Engineer: The target is a STAS/SEC14 domain-containing protein from Aeromonas.

Target sequence: MGLEKAHGEHTASISGQIIESKLIGSFNSEGCSIWVNSVKSLIGGLQGKPFCMLIDTRDYRGGTDDALSIANDFNRWLNHQRLIAKAHVITSQVLHDIAIKRVPQIKHQKARTFRNIEDAMAWLTDQLDLAE

Starting minibinder: MTREEAVREIRRIARKPRLSERDLERVLQLIYIAYFGPPDNFDPSEYVDPGLVRDAWVEGDTLYIELPDGTVDALRLAAQ

Analyst: All structures and binding outcomes here come from evaluating modelled interfaces, not from measurement.

Engineer: What happens with D49N and L75V in the binder?

Analyst: Predicted affinity decreases. Loop residue Asp49 has no consistent partner, while strand residue Leu75 rests against the target's Leu95. Valine may be too short to reach, but the model cannot place this variant reliably.

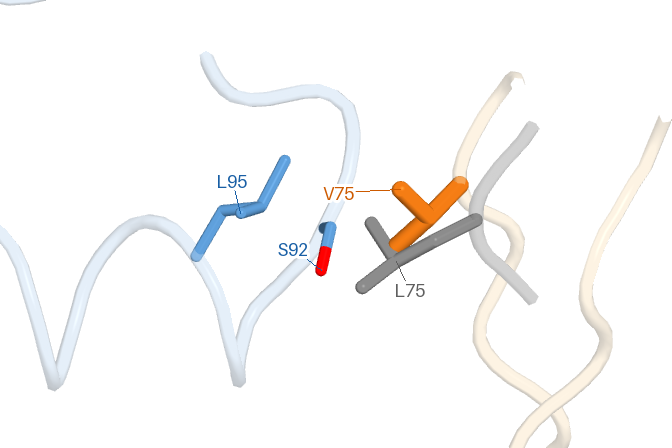
L75V near target Ser92 and Leu95, with the old side chain gray, the new orange and target residues blue. Throughout, dashed lines are the polar contacts of just the one model drawn; the description keeps to bonds found in a majority of the models.

Engineer: And Y35L with L67H?

Analyst: The calculation strongly disfavors them. Tyr35, on the binder's second helix, lies against target Arg61 and Leu95, and strand residue Leu67 meets target Val94. No dependable complex emerges, perhaps because an aromatic face is lost and a polar ring meets a greasy patch.

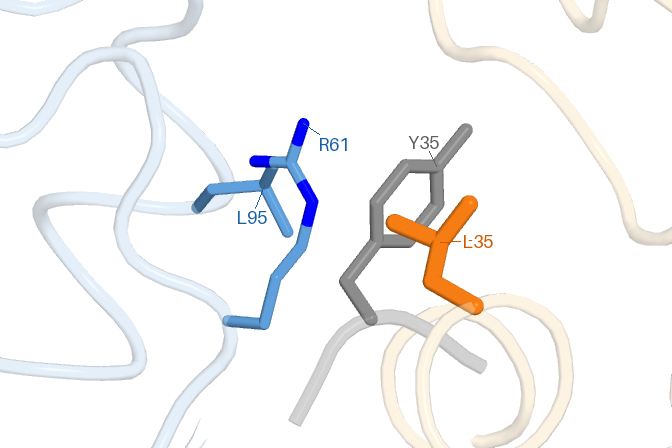
Y35L beside target Arg61 and Leu95.

Engineer: How about the loop mutations N41A and L52I?

Analyst: They come out behind in the prediction, with an uncertain binding position. Asn41 hydrogen-bonds to target Asp65 through its backbone, which alanine also has, and Leu52 only grazes target Asp97 and Ile98. The contacts don't explain the drop.

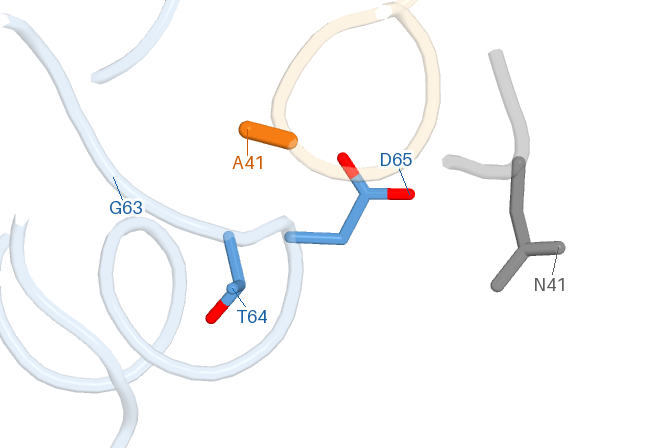
N41A overlaid on the earlier pose, near target Gly63, Thr64 and Asp65.

Engineer: What about R3K and I31K?

Analyst: This variant is much less likely to bind, by the model, and its placement is unresolved. Arg3, on the first helix, just brushes target Ser26 and Arg61. Ile31, on the second, sits against target Ile98, where a charged lysine probably fits poorly.

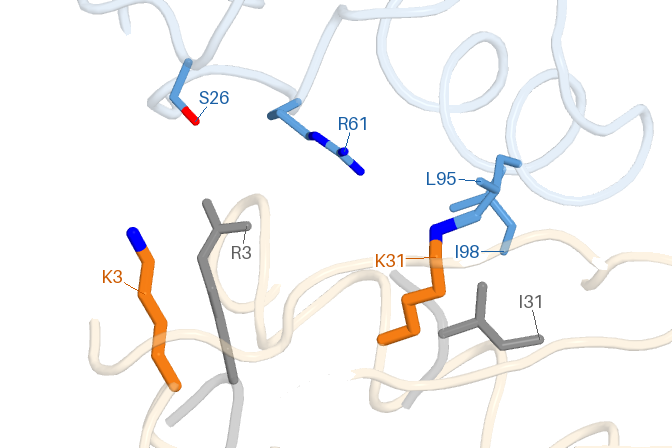
I31K and R3K with target Ser26, Arg61, Leu95 and Ile98.

Engineer: Suppose we combine Y35W and L52H.

Analyst: Predicted affinity is essentially unchanged. Trp35 keeps tyrosine's contacts with target Arg61 and Leu95 and adds a backbone hydrogen bond to Arg61, while His52 only skims target Asp97. A larger aromatic seems tolerated, but the starting sequence remains the working design.

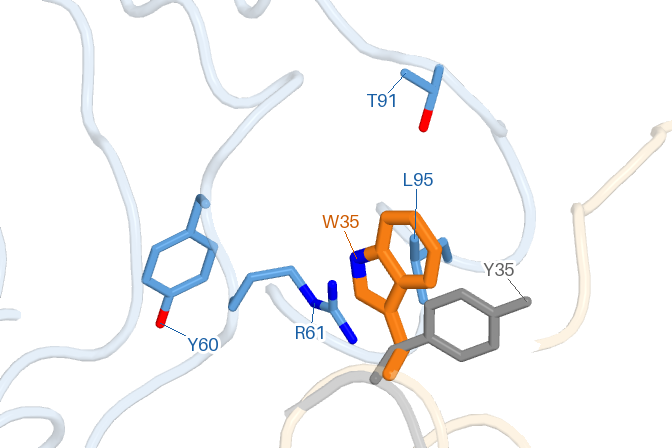
Y35W among target Tyr60, Arg61, Thr91 and Leu95.

Engineer: What do L28I and F36Q do?

Analyst: They are expected to reduce affinity. Both lie on the second helix: Leu28 hardly reaches target Val94 and Ile98, whereas Phe36 nestles among target Tyr60, Arg61, Gly62, Leu95 and Ala99. Flexible glutamine may fill that space poorly, though the new arrangement is unclear.

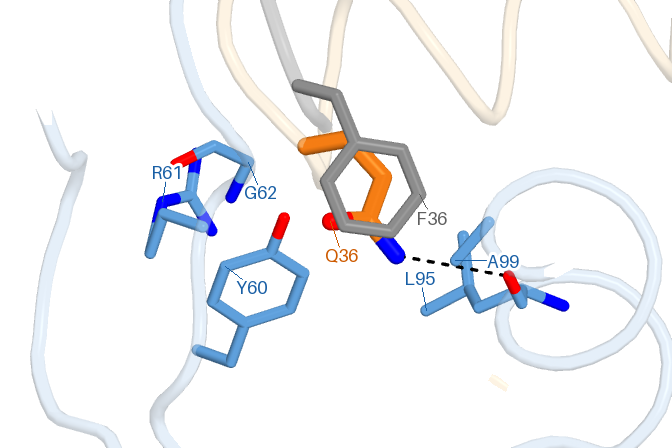
F36Q among target Tyr60, Arg61, Gly62, Leu95 and Ala99.

Engineer: And D40Y with D73Y?

Analyst: Predicted affinity falls sharply, and no reliable pose remains. Loop residue Asp40 hydrogen-bonds to the backbone of target Asp65, despite their like charges. Strand residue Asp73 hydrogen-bonds to target Ser92 and the backbone of Gln93 and Val94, and forms a salt bridge with Arg115. Bulky, neutral tyrosine is unlikely to reproduce that network.

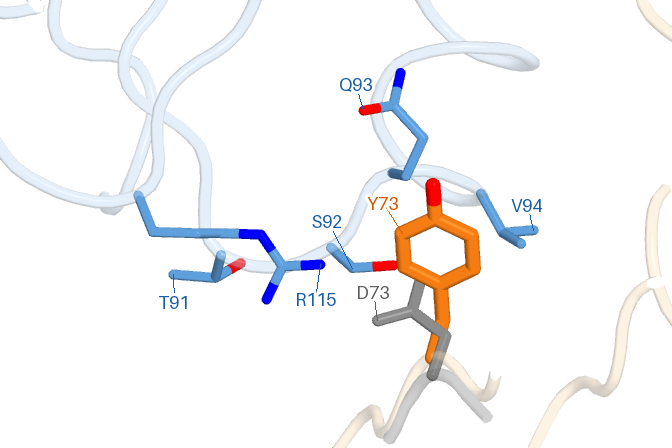
D73Y overlaid on the earlier pose, near target Ser92, Gln93, Val94 and Arg115.

Engineer: How do Y35D and Y47F fare?

Analyst: The calculation disfavors them, leaving the docking in doubt. Aspartate replaces the ring against target Leu95 with a small charged group. Loop residue Tyr47, which leans on target Lys101 and Arg102, loses only its hydroxyl. I suspect Y35D more, but nothing separates the two.

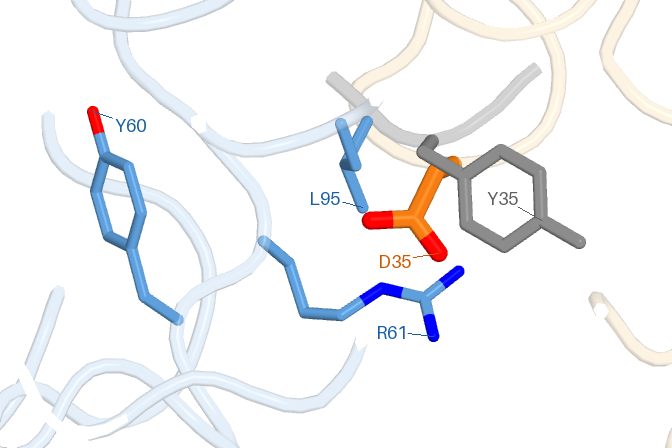
Y35D beside target Tyr60, Arg61 and Leu95.

Engineer: What about F36M and V53S?

Analyst: Binding becomes less likely, by the model, with no settled geometry. Methionine is hydrophobic but lacks Phe36's flat ring, and serine trades loop residue Val53's nonpolar contact with target Val94 for a hydroxyl. Either could loosen the fit.

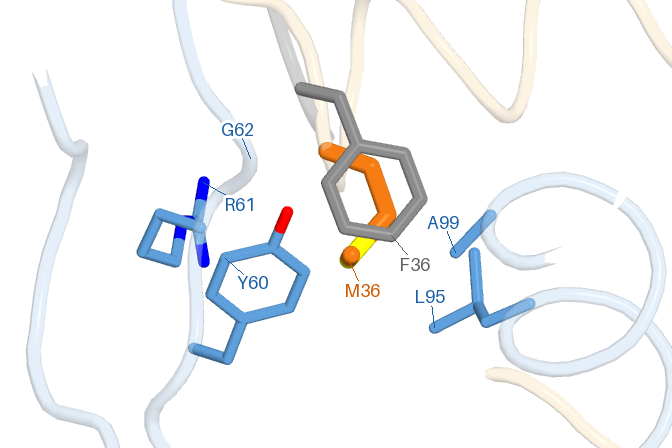
F36M among target Tyr60, Arg61, Gly62, Leu95 and Ala99.

Engineer: Take Y32R with N41I.

Analyst: The prediction puts them about level with the working design, which stays. Helix residue Tyr32 contacts target Ile98 and Arg102 and hydrogen-bonds to the latter; arginine keeps only Ile98. Ile41 exchanges the bond to target Asp65 for packing against Gly63 and Thr64. Binder Asp40 also leaves its like-charged neighbor Asp65, so gains and losses may cancel.

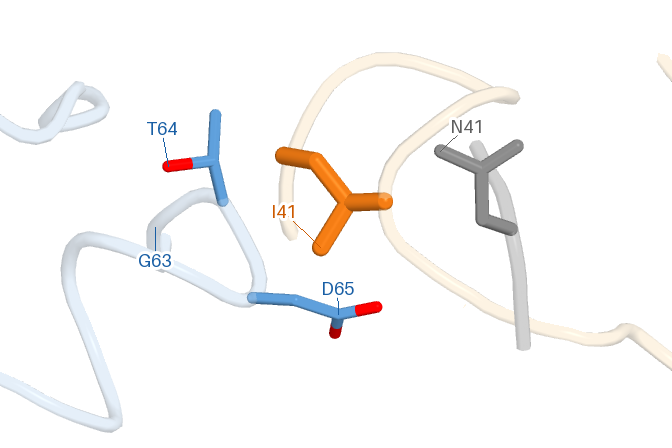
N41I near target Gly63, Thr64 and Asp65, with the old binder overlaid on the new pose.

Engineer: And Y35R with D40V?

Analyst: They come out far behind in the prediction, without a trustworthy pose. Arginine would bring positive charge beside target Arg61, and valine has no polar side chain to offer the backbone of target Asp65. Either might contribute.

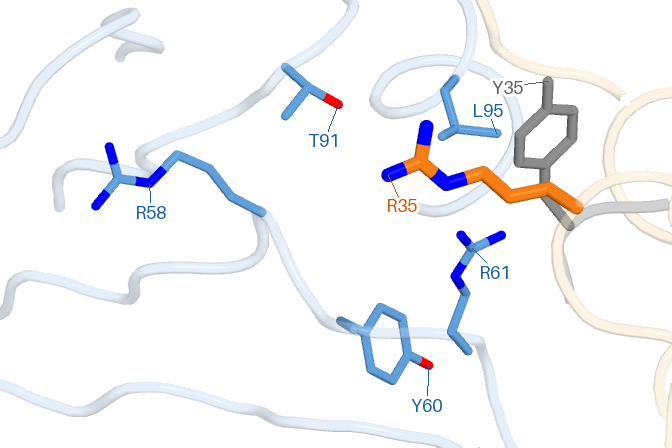
Y35R overlaid on the earlier pose, near target Arg58, Tyr60, Arg61 and Leu95.

Engineer: What happens with F36H and Y47L?

Analyst: Predicted affinity increases, making this the working design. His36 retains phenylalanine's contacts except target Ala99, which binder Tyr32 picks up, suggesting that a flat ring suits this site. Leu47 meets target Ile98 and Arg102 and makes a backbone hydrogen bond to Lys101. Binder Arg3 also gains a hydrogen bond to target Arg61's backbone, and binder Asp49 a salt bridge with Lys101. Neither mutation can be credited alone.

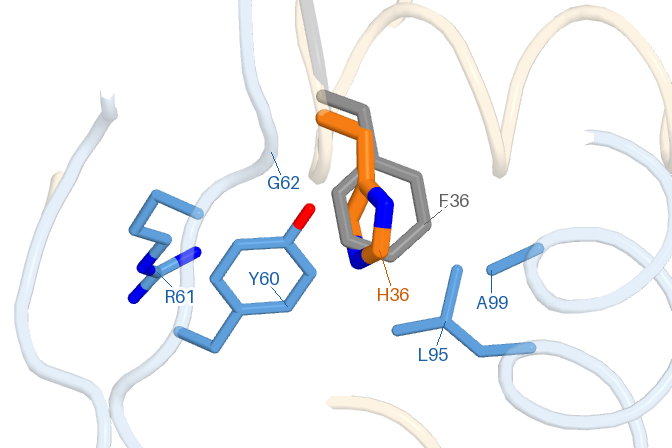
F36H among target Tyr60, Arg61, Gly62, Leu95 and Ala99.

Engineer: From there, what do D40F and N41Q do?

Analyst: They are expected to reduce affinity greatly. Both original residues adjoin target Asp65, with Asn41 bonding to it through the backbone. Phenylalanine removes a like charge, but the larger side chains may crowd this loop; the model finds no convincing placement.

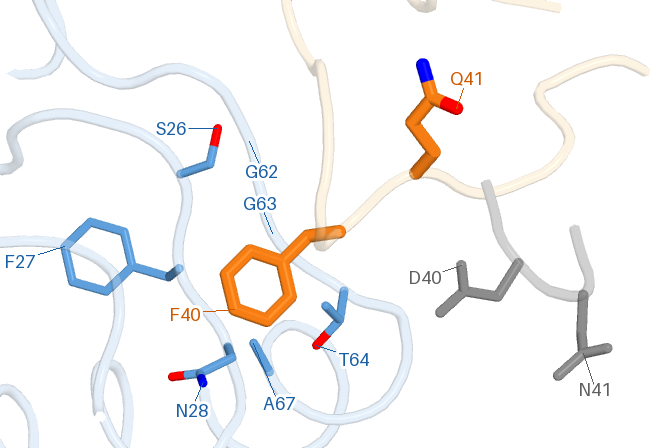
D40F and N41Q overlaid on the earlier pose, near target Gly62, Gly63 and Thr64.

Engineer: How about P44I and D49E?

Analyst: The calculation strongly favors them, and both enter the working design. Loop position 44 has no lasting target contact before or after, and Glu49 keeps the salt bridge to target Lys101. Binder Leu67 and Leu75 regain contact with target Val94 and Leu95. Glutamate's reach or a loop freed of proline might improve the seating, but the contacts don't fully explain so large a gain.

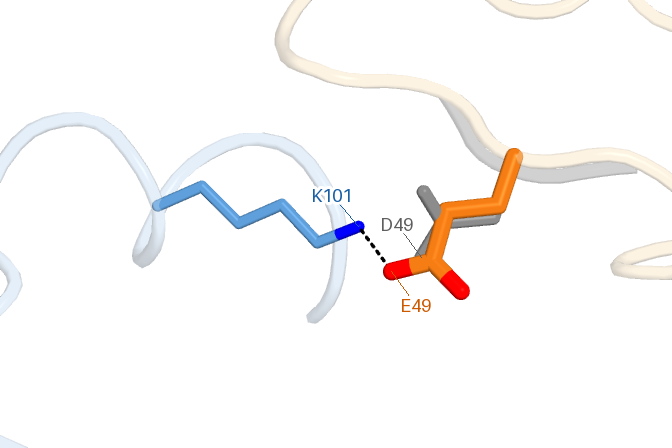
D49E beside target Lys101.

Engineer: And F42I with D73N?

Analyst: By the model, this variant is far less likely to bind, and its orientation is uncertain. Loop residue Phe42 lies against target Arg102, where isoleucine offers no aromatic face. Asparagine keeps Asp73's shape but not the charge that pairs with target Arg115. Both losses could matter.

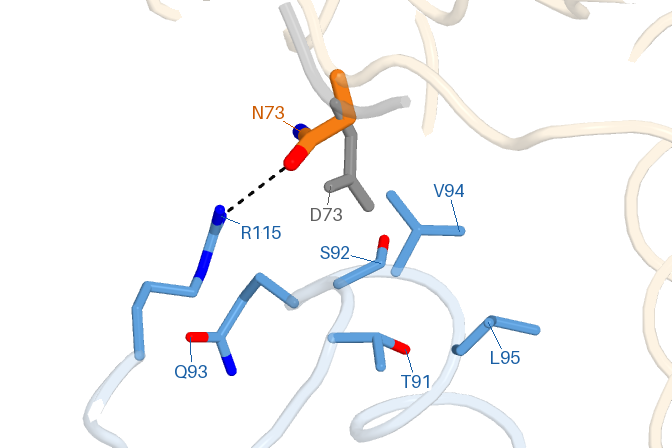
D73N near target Ser92, Gln93, Val94 and Arg115.

Engineer: What about R3K with L28M?

Analyst: Predicted affinity drops steeply. Arg3 hydrogen-bonds to target Ser26 and the backbone of Arg61, whereas lysine, lacking the branched guanidinium group, only grazes them. Met28 gains firmer contact with target Ile98, but binder Leu47 loses its bond to target Lys101. The lost hydrogen bonds plausibly outweigh the added packing.

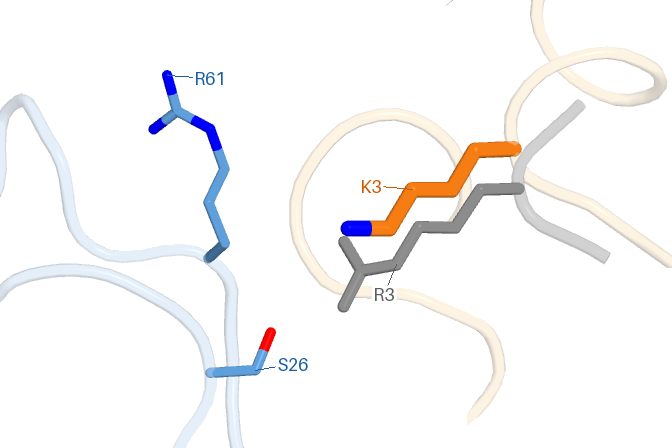
R3K beside target Ser26 and Arg61.

Engineer: Which design is best overall?

Analyst: The one carrying F36H, P44I, Y47L and D49E, which comes out far ahead of the start in the prediction, with a confidently modelled interface.

Final sequence: MTREEAVREIRRIARKPRLSERDLERVLQLIYIAYHGPPDNFDISELVEPGLVRDAWVEGDTLYIELPDGTVDALRLAAQ

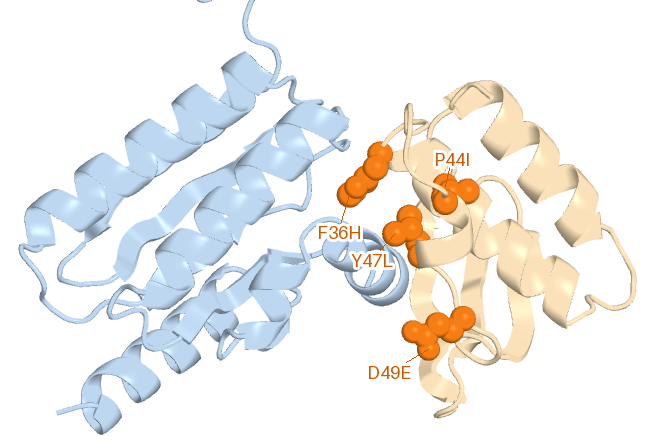
The final complex, with the target pale blue, the binder pale orange and side chains that differ from the start as orange spheres.

Engineer: So what does this target want from a binder?

Analyst: The predictions favor nonpolar cover for target Val94, Leu95 and Ile98, supplied by binder Tyr32, Ile65, Leu67 and Leu75, with a large aromatic at 35. They favor a flat ring at 36, against target Tyr60 to Gly62, and Phe42 and Leu47 alongside target Arg102.

Around that core, they favor Asp73 for target Ser92 and Arg115, Glu49 for target Lys101, and Arg3 for target Ser26 and Arg61. They disfavor variants that put charge at binder positions 31 or 35, lose the ring at 36, replace Asp40 with a hydrophobic residue or neutralize Asp73. Since every variant pairs mutations, each single-position preference remains an inference.